# Side-chain choices for a minibinder against a CENP-V/GFA domain

A helix-borne phenylalanine, surrounded by other aromatic rings, stood out at the site on this target, a bacterial CENP-V/GFA domain-containing protein. All structures and binding outcomes described here came from computational prediction, not measurement.

Target sequence: MTSQETEVFTGACGCGQVTYRMSSAPMFVHCCHCQECQKQTGSAYVLNAIIEADRVSCSGETTEHSLATPSGKGQIITRCASCGTAVFSSYLVRLGKLTYVRVGTLDNPDLCPPDAQIFTASKQAWVPLNKDIPIFENFYEFKDVWPEEAYRRLNAIFG

Starting 82-residue binder: SGPELDKLLKRARDVVSAAFFKPSALDSEAESLSDEELEMLYNFGKNPEKVKEVFGEMSEVFGDLVEIVEEVLERRRRERRR

In silico complex, binder last:
Amino acid sequence: MTSQETEVFTGACGCGQVTYRMSSAPMFVHCCHCQECQKQTGSAYVLNAIIEADRVSCSGETTEHSLATPSGKGQIITRCASCGTAVFSSYLVRLGKLTYVRVGTLDNPDLCPPDAQIFTASKQAWVPLNKDIPIFENFYEFKDVWPEEAYRRLNAIFG
Amino acid sequence: SGPELDKLLKRARDVVSAAFFKPSALDSEAESLSDEELEMLYNFGKNPEKVKEVFGEMSEVFGDLVEIVEEVLERRRRERRR
Repeated sequence: MTSQETEVFTGACGCGQVTYRMSSAPMFVHCCHCQECQKQTGSAYVLNAIIEADRVSCSGETTEHSLATPSGKGQIITRCASCGTAVFSSYLVRLGKLTYVRVGTLDNPDLCPPDAQIFTASKQAWVPLNKDIPIFENFYEFKDVWPEEAYRRLNAIFG
Repeated sequence: SGPELDKLLKRARDVVSAAFFKPSALDSEAESLSDEELEMLYNFGKNPEKVKEVFGEMSEVFGDLVEIVEEVLERRRRERRR
């Protein structure tokens, strides 16, 4: 192997039965403090790496768990069938186009630090926010926040 | 398209973007609007050319919002009947 290393975006569930690979860096990474994310994970926030669905390949047996809103719009959580680790989520609004990878399941999660801190209006009081990373009490407009390259990737999915 | 519609559409653009990551944002927005505001969105949604002009790549997500708007209007109409 040469001295120049390529970034490796691989991950796995806790037991190793499910493994996955992202064929590129994500478009953008959220640190989400919304109450839905807190309940879903049992934690103070969740880091989701946003990537085109066709850039993620996965091996091992998974189960899918639907979390519907009153209108039936919601998300699907993909978990290891054996140990239950959540590795992905997909939102019904854009099903099949985007995959959100749980950063904590990456083999090297430091490759995907958050690009924005969102829904901080419902953040747990004790959690400090990183002032060097954009903070949004609710949400934002993609055009105002995403780098041009990431925004082009998002637009390519719609066209 | 008065000033009231323009403000409503600006809110809707923010909400449809948020729905990529918080799907309940669509439900919450629709429930927060008055009947008049809901009818404005519903009527705006009937013109796909104007929807595409305002929402562009987010037009399908706005369509999801309009579906929920219609459901909320129907529910509220039933609840007001005596």

That residue was target Phe142. Binder helix 1 lay against it and target Phe139, helix 2 met the target loop around Thr69 and Ser71, and helix 5 presented acids to target Lys73 and Arg94. Each candidate was compared with the best binder so far, called the parent.

## 1. Lys22Gln and Glu71Asp

This candidate was predicted to bind about as well as the parent. Binder Lys22, in a loop, had rested on target Phe119, whereas glutamine lay against target Cys34 and Glu36. Shortening Glu71 in helix 5 cost only a glancing touch on target Ser71. The trade looked even, and neither mutation was kept.

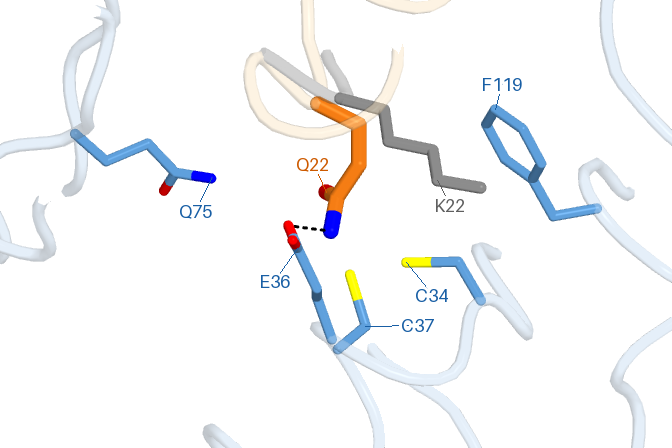
Lys22Gln near target Cys34, Glu36 and Phe119, with the old side chain gray, the new one orange and target residues blue. These views use one predicted model apiece and draw its polar contacts as dashes; the text counts only contacts that most of the models share.

## 2. Ala18Met and Phe20Trp

The modelled interaction roughly kept the parent's strength. In helix 1, Met18 met the same target rings as alanine, Phe119 and Phe139. Trp20 retained phenylalanine's packing against target Leu98, Phe142 and Phe158 and its backbone hydrogen bond to Tyr100, adding Arg94 and Leu154. A larger aromatic apparently fitted, but the pair offered no advantage and was dropped.

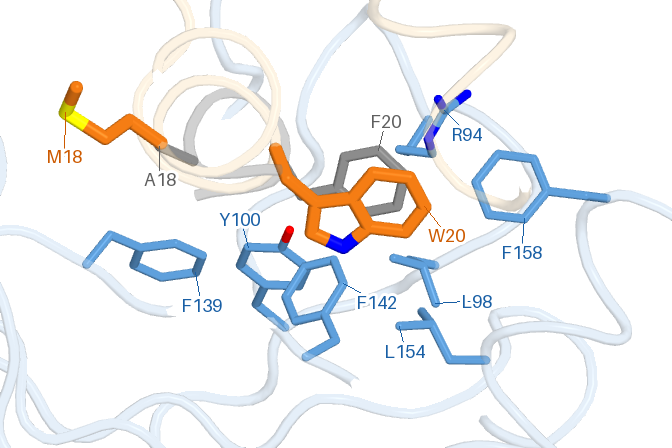
Phe20Trp and Ala18Met with target Leu98, Tyr100, Phe139, Phe142 and Phe158.

## 3. Pro23Arg and Glu57Phe

Binding of this candidate was computed to be stronger than the parent's. In helix 2, Pro23 had touched only target Gly74, while arginine also reached Glu36, Leu67, Thr69, Gln75 and Tyr91, hydrogen bonding to Gln75 and, through its backbone, Glu36.

In a binder loop, Glu57 had hydrogen bonded to target Tyr151. Phenylalanine instead settled among target Phe142, Tyr151, Leu154, Asn155 and Phe158, a largely hydrophobic patch that plausibly suited a ring better than a charge. Either mutation could have driven the gain, and both were carried forward.

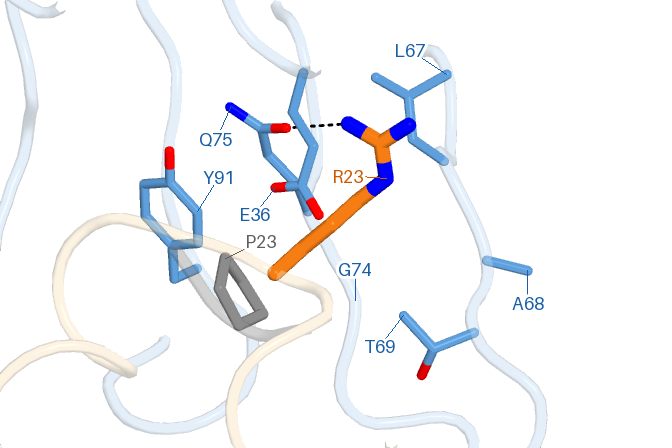
Pro23Arg with target Glu36, Leu67, Thr69, Gly74, Gln75 and Tyr91.

## 4. Phe21Leu and Leu26Ile

Predicted binding was sharply down. Phe21 in binder helix 1 had nestled among target His30, Ile50, Tyr100, Phe139 and Phe142, while Leu26 in helix 2 only grazed target Val93. The candidate could not be placed reliably on the target, so no new contacts were available to explain the loss. The parent stayed.

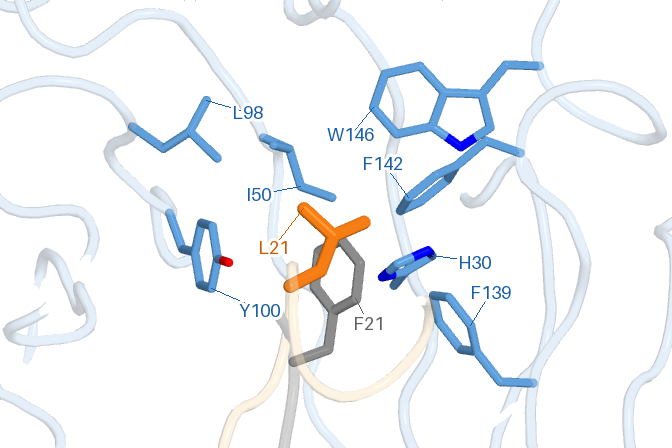
Phe21Leu with target His30, Ile50, Tyr100, Phe139 and Phe142.

## 5. Ala19Met and Ser24Asn

Adding these mutations was expected to make binding much weaker. Met19 in helix 1 packed against target Val93, which alanine had merely brushed. In helix 2, however, Asn24 lost serine's hydrogen bonds to target Glu36, and binder Arg23 lost its bond to target Gln75. The disrupted polar contacts may have outweighed the added packing, and the pair was discarded.

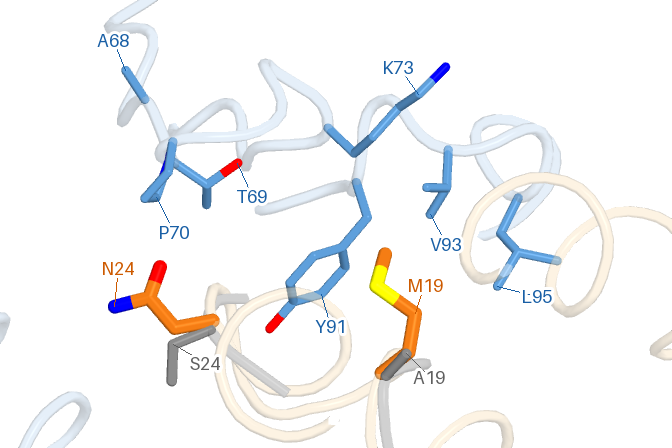
Ala19Met and Ser24Asn with target Thr69, Pro70, Tyr91 and Val93.

## 6. Lys22His and Ala25Val

This candidate was a weaker predicted binder than the parent. His22 kept lysine's contact with target Phe119 and added Cys34 and Glu36. Val25 in helix 2 also reached target Phe119, where alanine had had no stable partner. Meanwhile, binder Phe20 and Phe57 lost target Leu98 and Phe142, respectively, so the local gains perhaps disturbed the fit elsewhere. Neither was retained.

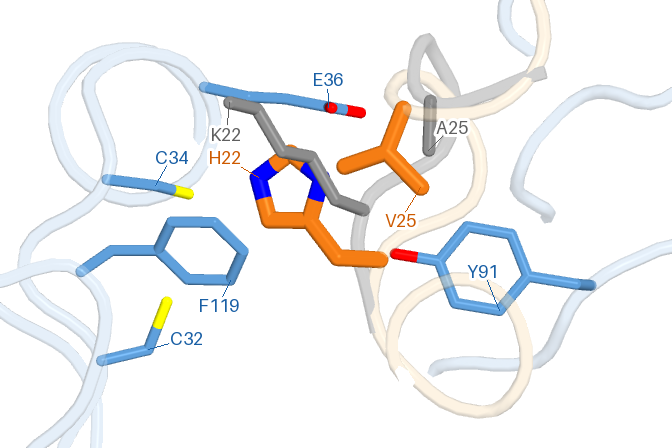
Lys22His and Ala25Val with target Cys34, Glu36 and Phe119.

## 7. Asp27His and Glu67Arg

The computed interaction lost a great deal of strength. Asp27 in helix 2 had hydrogen bonded to target Thr69 and Ser71, including the Ser71 backbone, but histidine only skimmed Pro70. In helix 5, Arg67 gave up glutamate's salt bridge to target Lys73 and found no lasting replacement. Losing either acid could have been costly, and the parent stood.

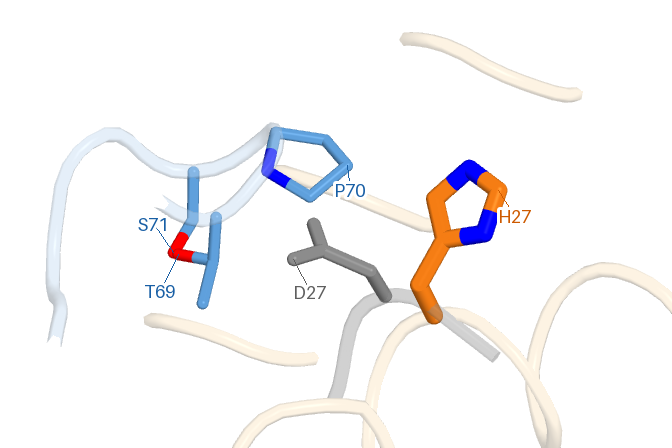
Asp27His with target Thr69, Pro70 and Ser71.

## 8. Phe20Pro and Asp64Phe

Binding here was predicted to be far weaker than the parent's, and no dependable pose emerged. Binder Phe20 had supplied hydrophobic packing and a backbone hydrogen bond to target Tyr100, and Asp64 in helix 5 a salt bridge to target Lys73. Proline may have distorted helix 1 besides removing the aromatic ring, while Phe64 had no charge to offer. Both were dropped.

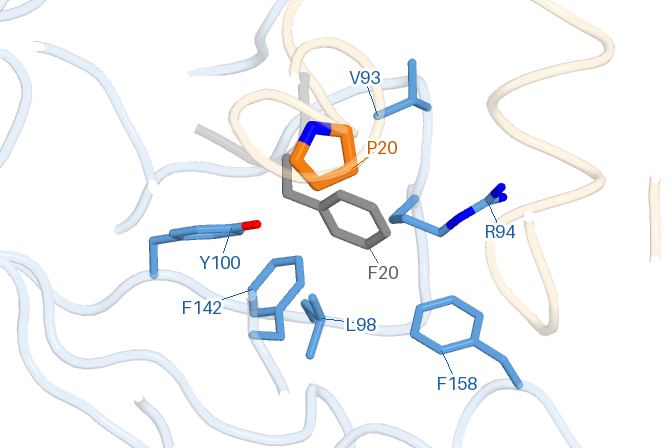
Phe20Pro, laid onto the parent's pose, with target Leu98, Tyr100, Phe142 and Phe158.

## 9. Arg13His and Asp27Tyr

The prediction for this pair put binding far down, with no trustworthy placement. Arg13 in helix 1 had formed a salt bridge with target Glu141, which a mostly neutral histidine would struggle to replace. Tyrosine was probably also a poor substitute for the compact carboxylate facing target Thr69 and Ser71. The parent was unchanged.

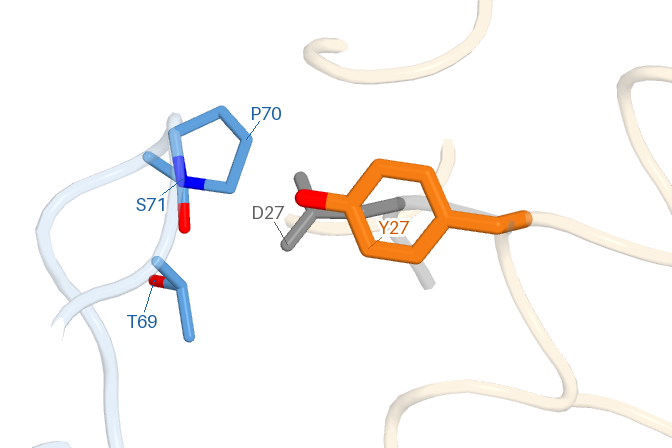
Asp27Tyr with target Thr69, Pro70 and Ser71.

## 10. Phe20His and Asp64Leu

These mutations were expected to weaken binding greatly. Binder His20 still contacted target Phe142, Phe158 and Tyr100, but exchanged Arg94 and Leu98 for Leu92. Leu64 spread across target Lys73, Leu92, Arg94 and Leu95 without the former salt bridge. A polar ring in hydrophobic surroundings, the missing charge, or both could explain the result. Neither was kept.

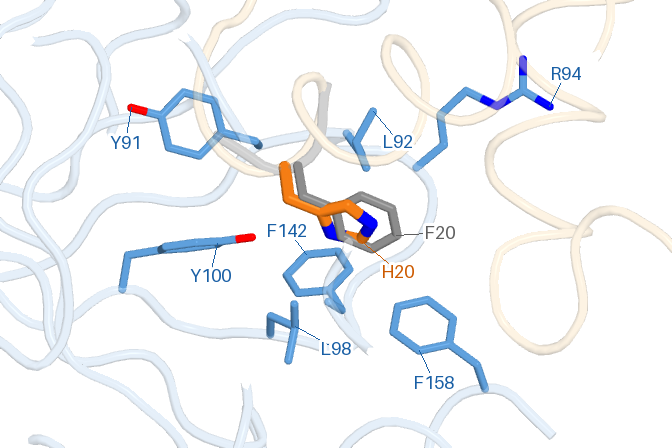
Phe20His with target Leu92, Leu98, Tyr100, Phe142 and Phe158.

## 11. Phe21Ala and Ser24Phe

This candidate was modelled as a stronger binder than the parent. Binder Ala21 surrendered most of the ring's packing, retaining target Phe139 and a backbone hydrogen bond to Tyr91. Phe24 replaced serine's hydrogen bonds with packing against target Glu36, Thr69 and Pro70. The contacts did not readily explain the gain, though alanine may have let helix 1 sit more comfortably. Both mutations entered the parent.

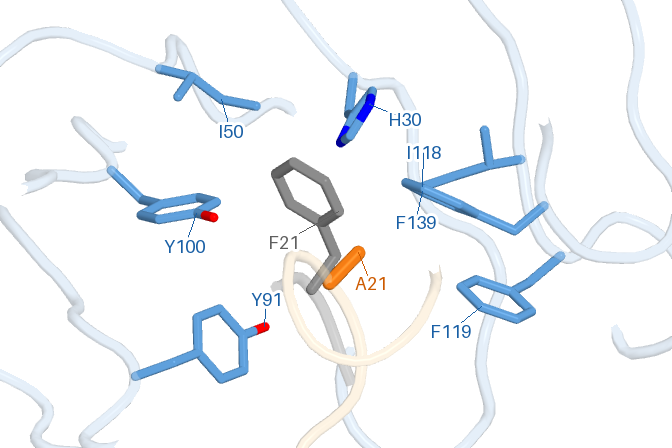
Phe21Ala with target His30, Ile50, Tyr91, Tyr100 and Phe139.

## 12. Ala21Phe and Arg23Pro

The predicted interaction lost strength against the parent. Binder Phe21 regained target His30, Ile50, Tyr100 and Phe142. Pro23 packed locally but lacked arginine's salt bridge to target Glu36 and hydrogen bond to the Ala68 backbone. Whichever mutation was responsible, refilling the aromatic pocket did not ensure improvement, and the pair was set aside.

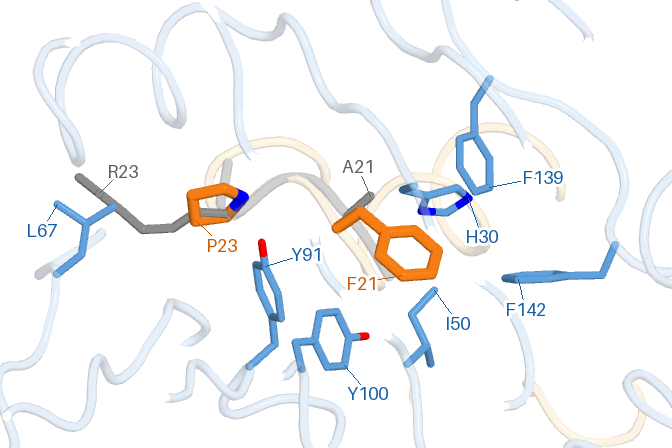
Arg23Pro and Ala21Phe with target His30, Leu67, Tyr91, Tyr100 and Phe139.

## 13. Ala21Asp and Asp64Ile

This candidate's computed binding was weaker than the parent's. Binder Asp21 added hydrogen bonds to target His30 and Tyr100, but put a charge beside Ile118 and Phe139, where shedding water was probably costly. Ile64 kept contact with target Lys73 and Val93 while losing salt bridges to Lys73 and Arg94. Neither went forward.

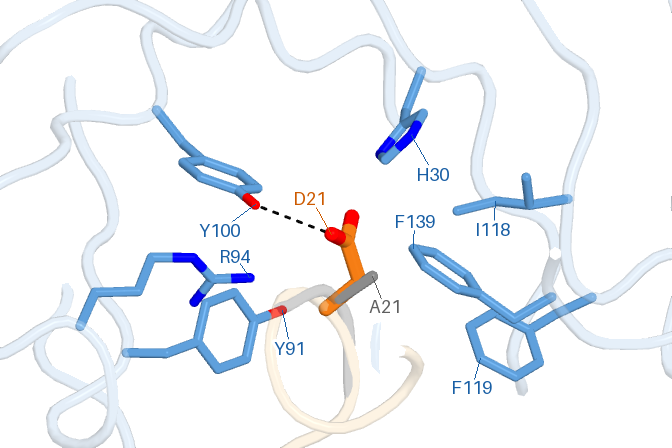
Ala21Asp with target His30, Tyr100, Ile118 and Phe139.

## 14. Arg23Pro and Phe24Ser

Predicted binding was up. Binder Pro23 gave up arginine's polar contacts and rested against target Gly74 and Tyr91, while Ser24 traded ring packing for a hydrogen bond to target Glu36. Binder Glu67 also gained a salt bridge to target Arg94. Proline and serine often suit the start of a helix, which may have helped in this background. Both starting residues returned to the parent.

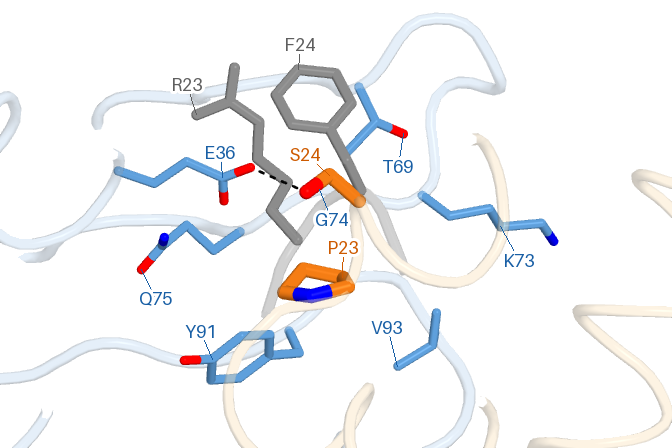
Arg23Pro and Phe24Ser with target Glu36, Thr69, Gly74 and Tyr91.

## 15. Phe20Met and Gly63Thr

Adding this pair was expected to make binding weaker. Binder Met20 held target Leu95, Phe142 and the backbone bond to Tyr100, but lost Leu98. In helix 5, Thr63 only brushed target Arg94, as glycine had. The missing ring seemed the likelier cause, although threonine could have affected the helix itself. The parent stayed.

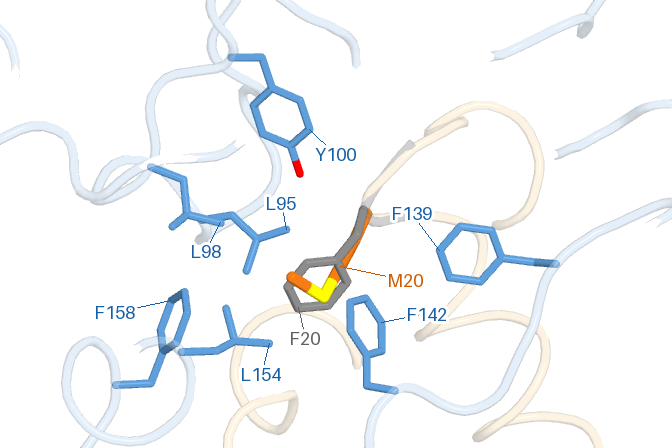
Phe20Met with target Leu95, Leu98, Tyr100 and Phe142.

## 16. Ala21Leu and Asp27Ala

This candidate was a far weaker predicted binder, and its pose moved. Binder Ala27 lost the hydrogen bonds to target Thr69 and Ser71. Leu21 lay on target Phe142 instead of Phe139 and took over the backbone bond to target Tyr100 from binder Phe20. Losing a polar anchor while adding bulk may have displaced the binder, and neither mutation was kept.

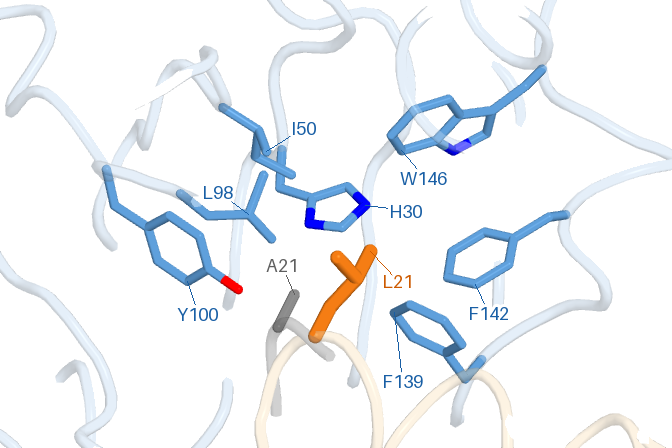
Ala21Leu, with the parent laid onto the new pose, near target His30, Tyr100, Phe139 and Phe142.

## The final design and what the target favored

Candidate 14 was the best overall: SGPELDKLLKRARDVVSAAFAKPSALDSEAESLSDEELEMLYNFGKNPEKVKEVFGFMSEVFGDLVEIVEEVLERRRRERRR

Its predicted binding was far stronger than the starting design's, with a confidently modelled interface. Only Phe21Ala and Glu57Phe distinguished the two, and neither was tested alone.

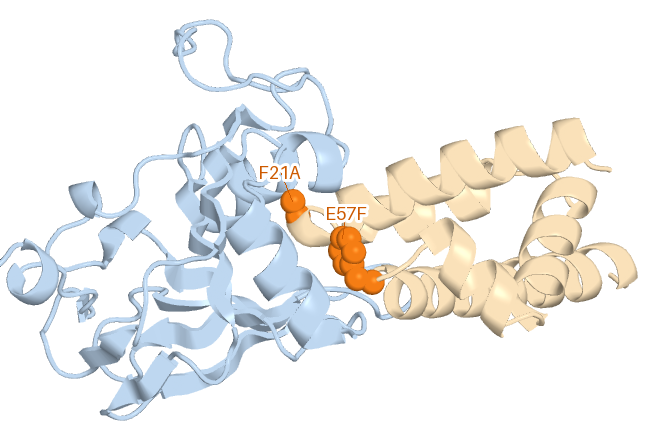
The final complex, with the target pale blue, the binder pale orange and the changed side chains, Ala21 and Phe57, as orange spheres.

The predictions favored aromatic side chains at binder positions 20 and 57, against the hydrophobic surface around target Phe142. At 20, tryptophan appeared tolerable, whereas candidates with methionine, histidine or proline fell behind. Next door at 21, the best design carried a small alanine. Phenylalanine also fitted there, but candidates with leucine or aspartate fared worse.

Around that core, the predictions favored matched polar groups. Binder Asp27 suited target Thr69 and Ser71, and every candidate replacing it lost heavily. Binder Asp64 and Glu67 complemented target Lys73 and Arg94, while binder Pro23 and Ser24 worked as a pair beside target Gly74 and Glu36.

Because mutations came in pairs, these preferences remained inferences. Together they argued for keeping both rings and those acids, and against placing polar groups in the hydrophobic core or adding bulk merely to collect contacts.